# Reading a zinc finger interface, mutant by mutant

A proline sits in a short loop between two cysteines, with acidic side chains close by. It marks the site on our target, a CHC2-type zinc finger domain-containing protein from Eubacteriales.

Target sequence: MEASKVIRKVHMDCPLCDKKHDVEERKRLASITIKGDKVDYEEHFFYCINADEEEREFETGAMANENLLNARNAYRVLHGLLTSEY

The binder is a 94-residue minibinder that faces this site with its first and fourth helices and a loop.

Starting sequence: RRERAERLLRKLRMLKPPDPIPEAMEYAFSFAIEAGERYDPDDPELARRIRRRAEEVKRRLEEAAARYTGSSERRHARALIIVLRRLIEAAREQ

Predicted complex (target, then binder):
Amino acid sequence: MEASKVIRKVHMDCPLCDKKHDVEERKRLASITIKGDKVDYEEHFFYCINADEEEREFETGAMANENLLNARNAYRVLHGLLTSEY
Amino acid sequence: RRERAERLLRKLRMLKPPDPIPEAMEYAFSFAIEAGERYDPDDPELARRIRRRAEEVKRRLEEAAARYTGSSERRHARALIIVLRRLIEAAREQ
Repeated sequence: MEASKVIRKVHMDCPLCDKKHDVEERKRLASITIKGDKVDYEEHFFYCINADEEEREFETGAMANENLLNARNAYRVLHGLLTSEY
Repeated sequence: RRERAERLLRKLRMLKPPDPIPEAMEYAFSFAIEAGERYDPDDPELARRIRRRAEEVKRRLEEAAARYTGSSERRHARALIIVLRRLIEAAREQ
């Protein structure tokens, strides 16, 4: 798994630790396979430093939508399917 | 303690996955909306029904999540399962 970077902190009622605190928003380079091709894209996720279990990462619905869009856009850029226009 | 269940139901709604939504997650999200609208801390029968429903939703999600292959899908399912577990615990304390 690629190392991640903290971009900012977002205050929220954290679903993982069930406490209100500043949750880290992080980014990393992730890979997904679309139609047989590996596509690298910037993935964002929230990281709970208070979680005491095996999982500290989560996404809100809004963030998950953005990650999905980013992956699809990276696929399009890689294949140049629509890049003949300005 | 009763406010905790309401908070947990709101957290379930916050974790809506993107479209197309896997069936088990859609079931969990629909549960979160319905239960959040009906929740009444002064009605222990309702609390028991919500707890039983949450256990069913969690079981279905756990079963479905074993088949998920994408990292985003698995992360979403895991977060929902964690919140559902806490909701079940909160409902038992009543």

Nothing here is measured in a lab: every structure and effect is a computed prediction. Each mutant is built from, and compared with, the working design, meaning the best one so far.

## R75P

Proline replaces the binder's Arg75, a helix 4 residue that forms salt bridges with target Glu43, Glu57 and Glu59. Basically, R75P pushes predicted binding far downward. No reliable complex emerges, but proline removes the charge and probably disturbs the helix too. Arg75 stays.

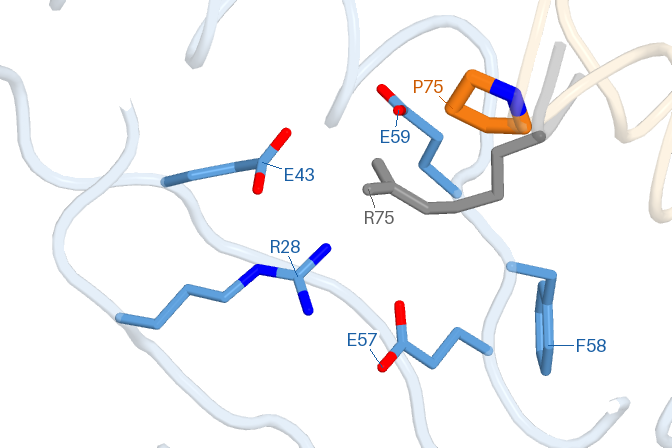
R75P, with the old side chain in gray, the new one in orange, and target residues including Glu43, Glu57 and Glu59 in blue. Dashes in these pictures mark polar contacts in a single prediction; the description keeps to bonds found in a majority of the models.

## S71R

Here S71R is examined, at a helix 4 serine with no lasting hold on the target. Predicted binding is enhanced. The new arginine forms a salt bridge with target Glu43 and rests against target Arg28, so the attraction apparently outweighs the nearby like charge. S71R joins the working design.

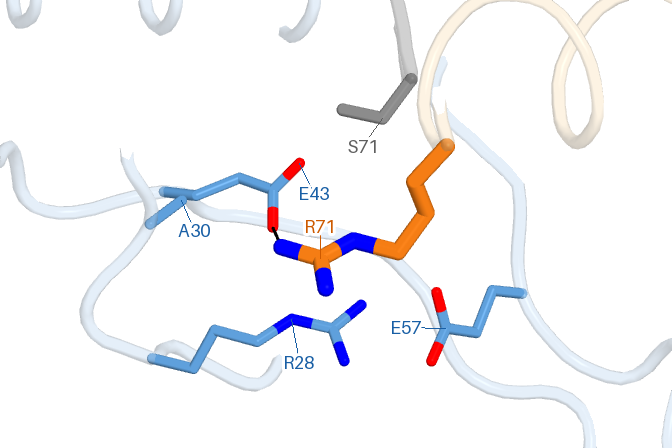
S71R beside target Arg28, Ala30, Glu43 and Glu57.

## R75K/R78H/A79M

Three helix 4 residues change together: Arg75 pairs with the target's glutamate cluster, Arg78 pairs with target Glu55, and Ala79 grazes target Leu16 and Phe58. Relative to the working design, this mutant greatly weakens the predicted association and is dropped.

Lys75 keeps the salt bridges, while His78 lets go of Glu55. Met79 presses against target Pro15, Leu16 and Phe58, and binder Val83 loses touch with Pro15. Crowding or the lost salt bridge could be responsible, but this mutant cannot separate them.

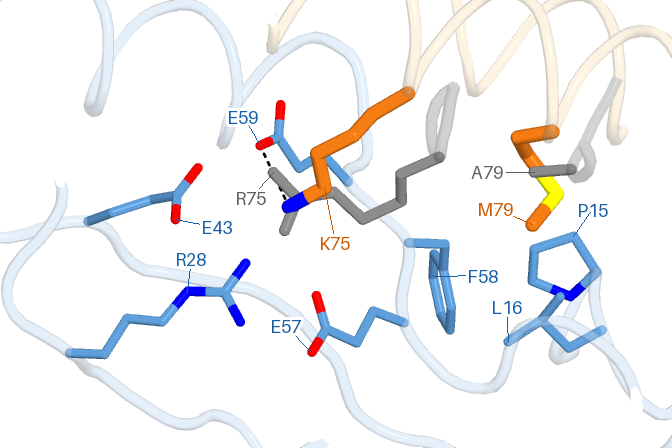
R75K and A79M with target Pro15, Leu16, Glu43, Glu57, Phe58 and Glu59.

## K11Y

Tyrosine replaces Lys11 on binder helix 1, which lies against target Asp13 and Pro15 and forms salt bridges with Asp13 and Asp18. The modeled complex suggests that K11Y tightens binding greatly.

Tyr11 spreads across target Asp13, Cys14, Pro15 and Asp18, hydrogen bonding to Asp18 and the Cys14 backbone. A ring with a polar tip seems to suit this surface better than a flexible charge, even though binder Arg4 and Arg7 each lose a salt bridge. K11Y is carried forward.

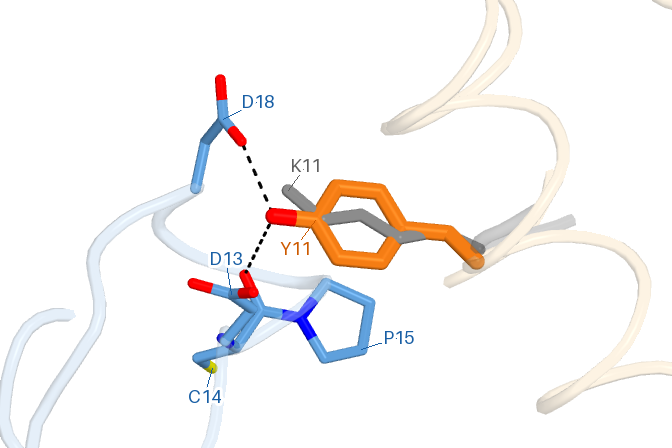
K11Y with target Asp13, Cys14, Pro15 and Asp18.

## D19Y

Asp19, a binder loop residue with no consistent target partner, becomes tyrosine. In effect, D19Y moves predicted binding neither up nor down. The ring settles against Ala64, Asn65 and Leu68 on a target helix, while binder His76 loses its hydrogen bond to target Glu59. Gain and loss may cancel, and the working design is unchanged.

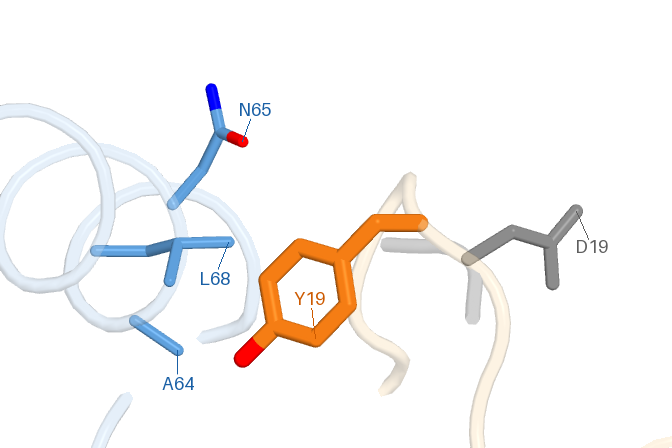
D19Y beside target Ala64, Asn65 and Leu68.

## P18Q

This mutant puts glutamine in place of the binder's Pro18, a loop residue resting on target Gly61 and Asn65. Predicted binding is diminished. Gln18 only brushes Asn65, suggesting that a flexible polar side chain sits less well against this helix than a compact nonpolar one. Pro18 remains.

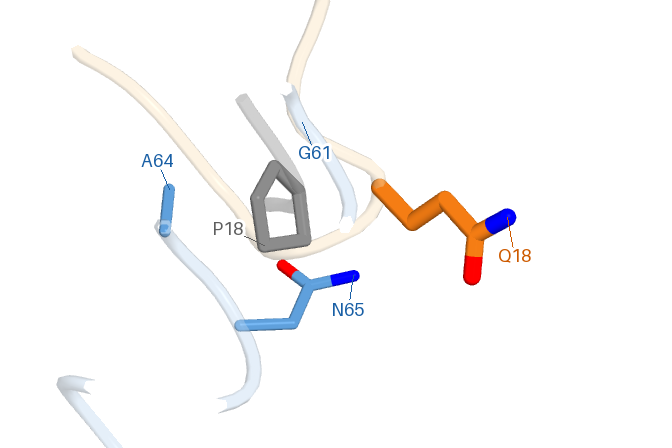
P18Q with target Gly61, Ala64 and Asn65.

## K16H/R71N/R75Y

In the binder, loop residue Lys16 skims target Gly61, Arg71 pairs with target Glu43, and Arg75 engages the whole glutamate cluster. Compared with the working design, replacing all three sharply weakens the predicted association. The mutant finds no dependable placement and is discarded. Removing two positive charges from an acidic patch is a plausible cause, though no mutation is isolated.

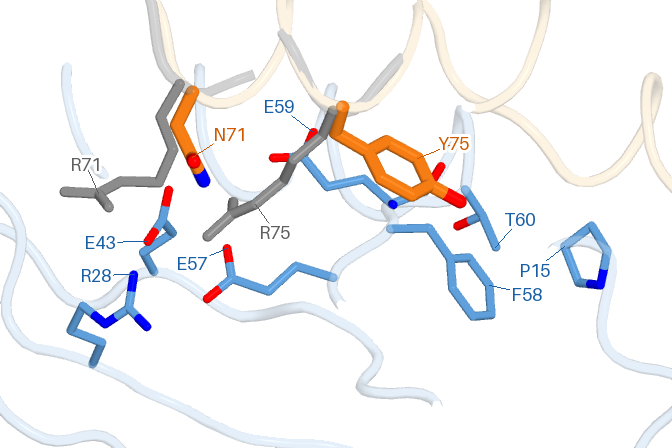
R75Y and R71N, overlaid on the working design's pose, near target Arg28, Glu43, Glu57 and Glu59.

## L15Q

Glutamine replaces Leu15, which leans on target Pro15 from binder helix 1. The prediction is that L15Q loosens binding severely. The bound arrangement is too uncertain to read, but burying a polar amide at a greasy contact is probably costly. Leu15 is retained.

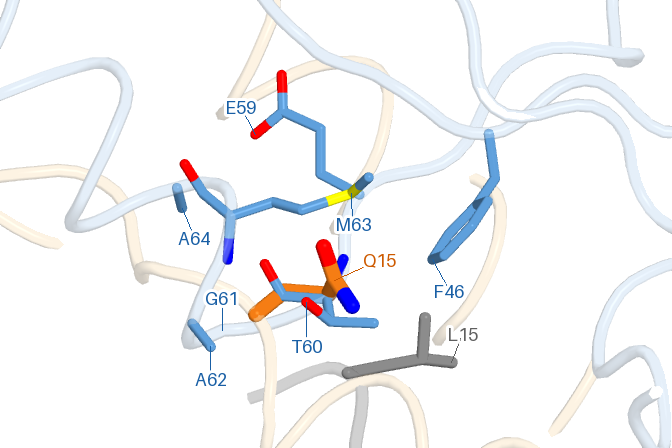
L15Q, overlaid on the working design's pose, near target Glu59, Thr60 and Gly61.

## D19Y/H76Q/R86H

D19Y returns at the unengaged loop position, alongside two helix 4 mutations. Binder His76 hydrogen bonds to target Glu59, while binder Arg86 bonds to the backbone of target Pro15 and Leu16 and touches Cys17 and Asp18. Together, the three push predicted binding upward.

Tyr19 again covers target Ala64, Asn65 and Leu68. Gln76 and His86 preserve their predecessors' hydrogen bonds, and binder Arg4 regains target Asp18. Since D19Y alone is neutral, the gain seems to need at least one helix 4 mutation, but we cannot tell which. All three enter the working design.

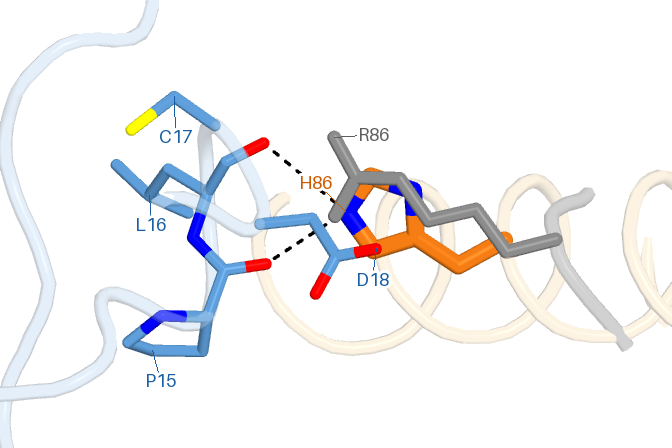
R86H with target Pro15, Leu16, Cys17 and Asp18.

## R4Q

Here glutamine replaces Arg4, which reaches from binder helix 1 to form a salt bridge with target Asp18. Predicted binding is essentially unaffected. Gln4 makes no persistent contact, which may matter little because binder Arg7, Tyr11 and His86 already engage Asp18. The working design keeps Arg4.

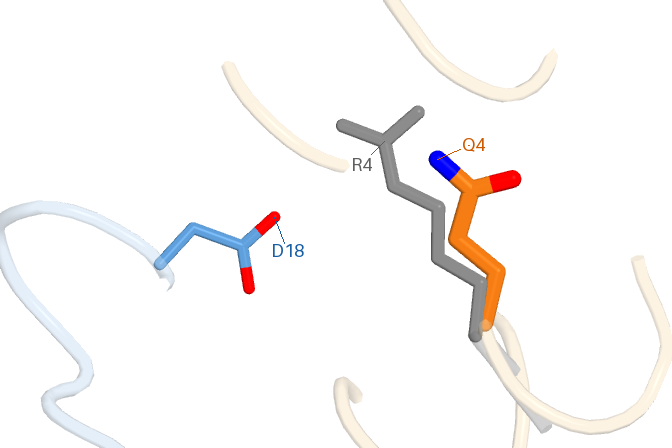
R4Q and target Asp18.

## I82Y

Ile82, on binder helix 4, sits against target Leu16 and now becomes tyrosine. Relative to the working design, I82Y hardly alters the predicted association. Tyr82 keeps the Leu16 contact and adds a hydrogen bond to the backbone of target Asp52, perhaps merely replacing one to water. The mutation is not adopted.

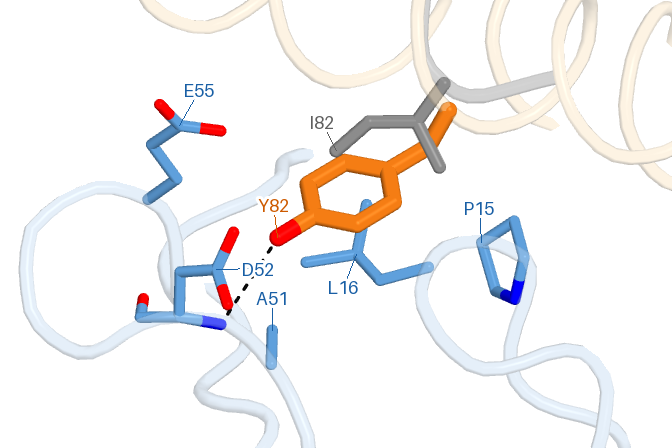
I82Y near target Leu16, Asp52 and Glu55.

## L15I

The binder's Leu15, now touching both Pro15 and Phe58 of the target, becomes isoleucine. The modeled complex suggests that L15I leaves binding about the same. Ile15 holds Pro15 but loses Phe58, and binder Gln76 releases target Glu59. Set beside L15Q, this implies that hydrophobic character matters more here than exact shape. Leucine stays.

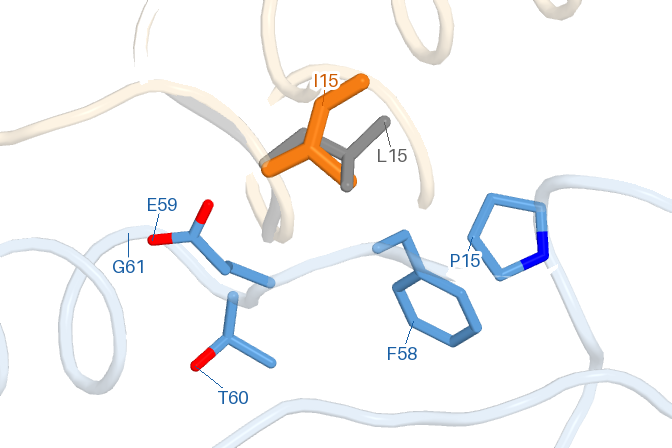
L15I with target Pro15, Phe58 and Glu59.

## R75K

This time lysine alone replaces binder Arg75, which bridges the three target glutamates and lies against Glu57 and Phe58. Basically, R75K leaves predicted binding where it is, and is not carried forward.

Lys75 maintains the same salt bridges, so positive charge appears to be the main requirement. That points toward R78H or A79M in the earlier R75K/R78H/A79M result, although the surrounding design has since changed.

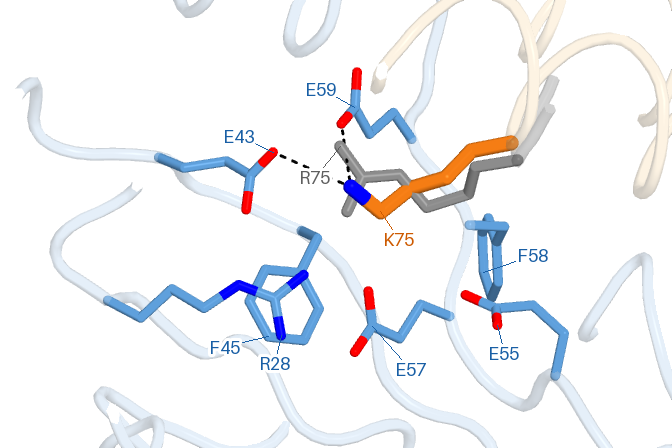
R75K among target Arg28, Glu43, Glu57 and Glu59.

## M14Q

Next, M14Q is examined. On binder helix 1, Met14 contacts target Met12, Pro15 and Thr60 and shares a backbone hydrogen bond with Gly61. Predicted binding is about the same. Gln14 gives up the packing but keeps the backbone bond, which may be this position's more useful contribution. Met14 remains.

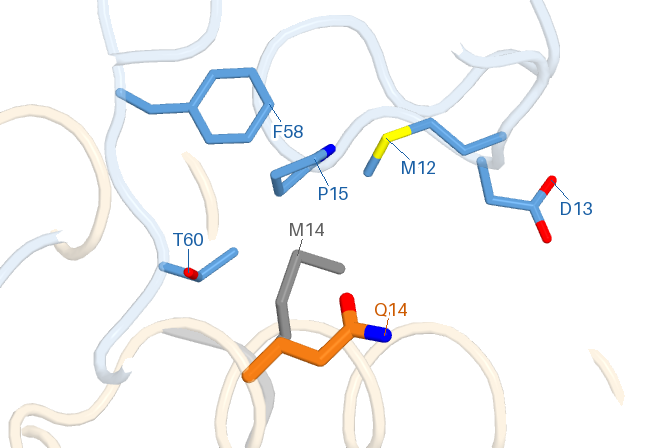
M14Q with target Met12, Pro15 and Thr60.

## P18I

Isoleucine replaces binder Pro18, the loop residue that meets target Gly61 and Asn65. Against the working design, P18I makes no clear difference to the predicted association. Ile18 still nestles against Asn65, which glutamine only brushes, consistent with a preference for nonpolar side chains. Proline is kept.

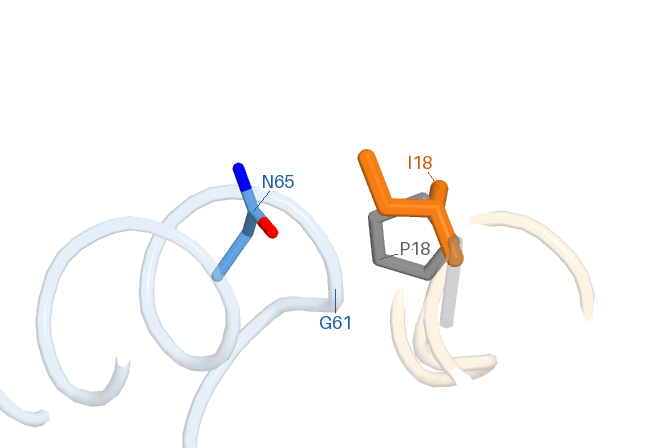
P18I beside target Gly61 and Asn65.

## Y19W

Tryptophan replaces the binder loop's Tyr19, which covers target Ala64, Asn65 and Leu68. The modeled complex suggests that Y19W loosens binding. Trp19 touches the same residues, so the contacts do not explain the loss. Tyr19 stays.

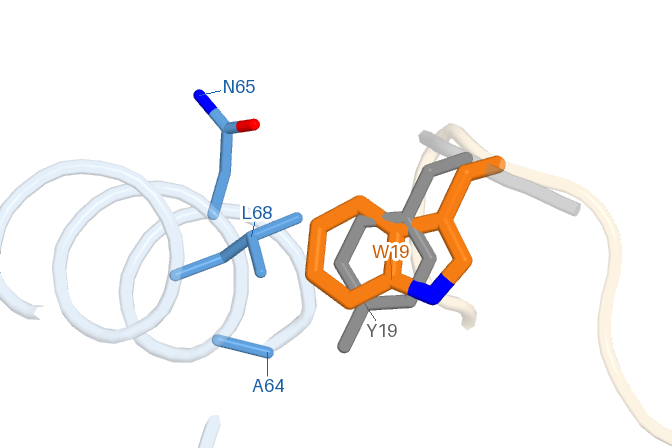
Y19W with target Ala64, Asn65 and Leu68.

## Y11G/P17D/R75P

These mutations span the binder. Tyr11 covers the target's cysteine loop, Pro17 lightly touches target Gly61, and Arg75 meets the glutamate cluster. Together they drive predicted binding steeply downward, leaving no trustworthy complex, and none is kept. R75P is very damaging alone in the starting design and might suffice here, so the roles of Y11G and P17D remain unresolved.

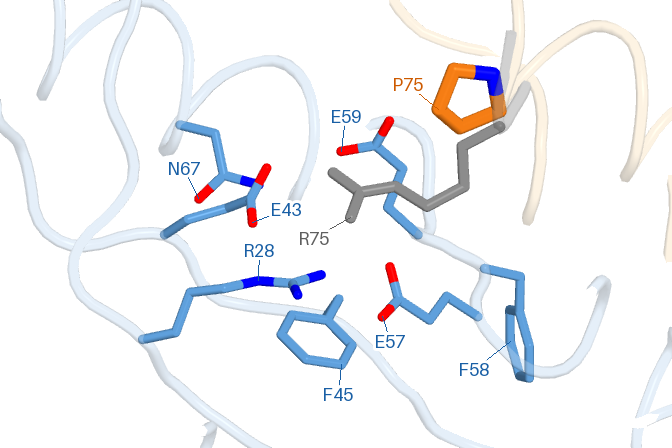
R75P, overlaid on the working design's pose, near target Glu43, Glu57, Phe58 and Glu59.

## K11Y/D19Y/S71R/H76Q/R86H

The best design of the series carries these five mutations and is predicted to bind far better than the start, with a confidently modeled interface.

Final sequence: RRERAERLLRYLRMLKPPYPIPEAMEYAFSFAIEAGERYDPDDPELARRIRRRAEEVKRRLEEAAARYTGRSERRQARALIIVLRHLIEAAREQ

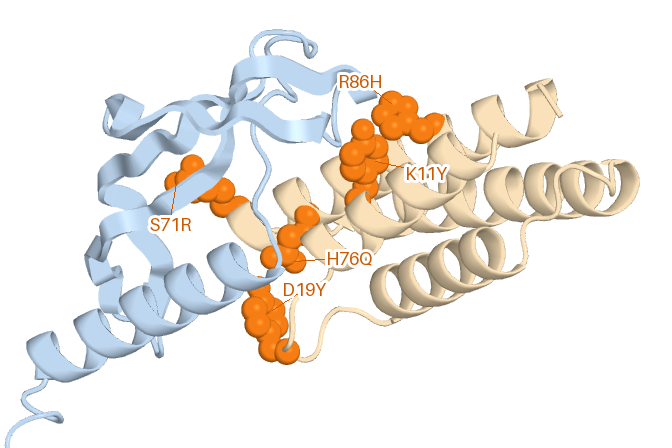
The whole complex, with the target in pale blue, the binder in pale orange and the K11Y/D19Y/S71R/H76Q/R86H side chains as orange spheres.

## What this target wants

Around target Pro15, the predictions favor tyrosine at binder position 11, for packing and hydrogen bonds, and a hydrophobic leucine or isoleucine at 15. At target Glu43, Glu57 and Glu59, they favor positive charge: arginine or lysine at binder position 75, supported by arginine at 71.

Against the target helix, they prefer proline or isoleucine at binder position 18. The binder's Tyr19, Gln76 and His86 are favored as a set. Its positions 4, 14 and 82 tolerate the substitutions tried, a reminder that a contact gained or lost need not change predicted binding.

The predictions argue against proline at binder position 75, glutamine at 15 or 18, and tryptophan at 19. They also disfavor the combinations that strip the charges from 71 and 75, or that pair the loss of Arg78 with extra bulk at 79.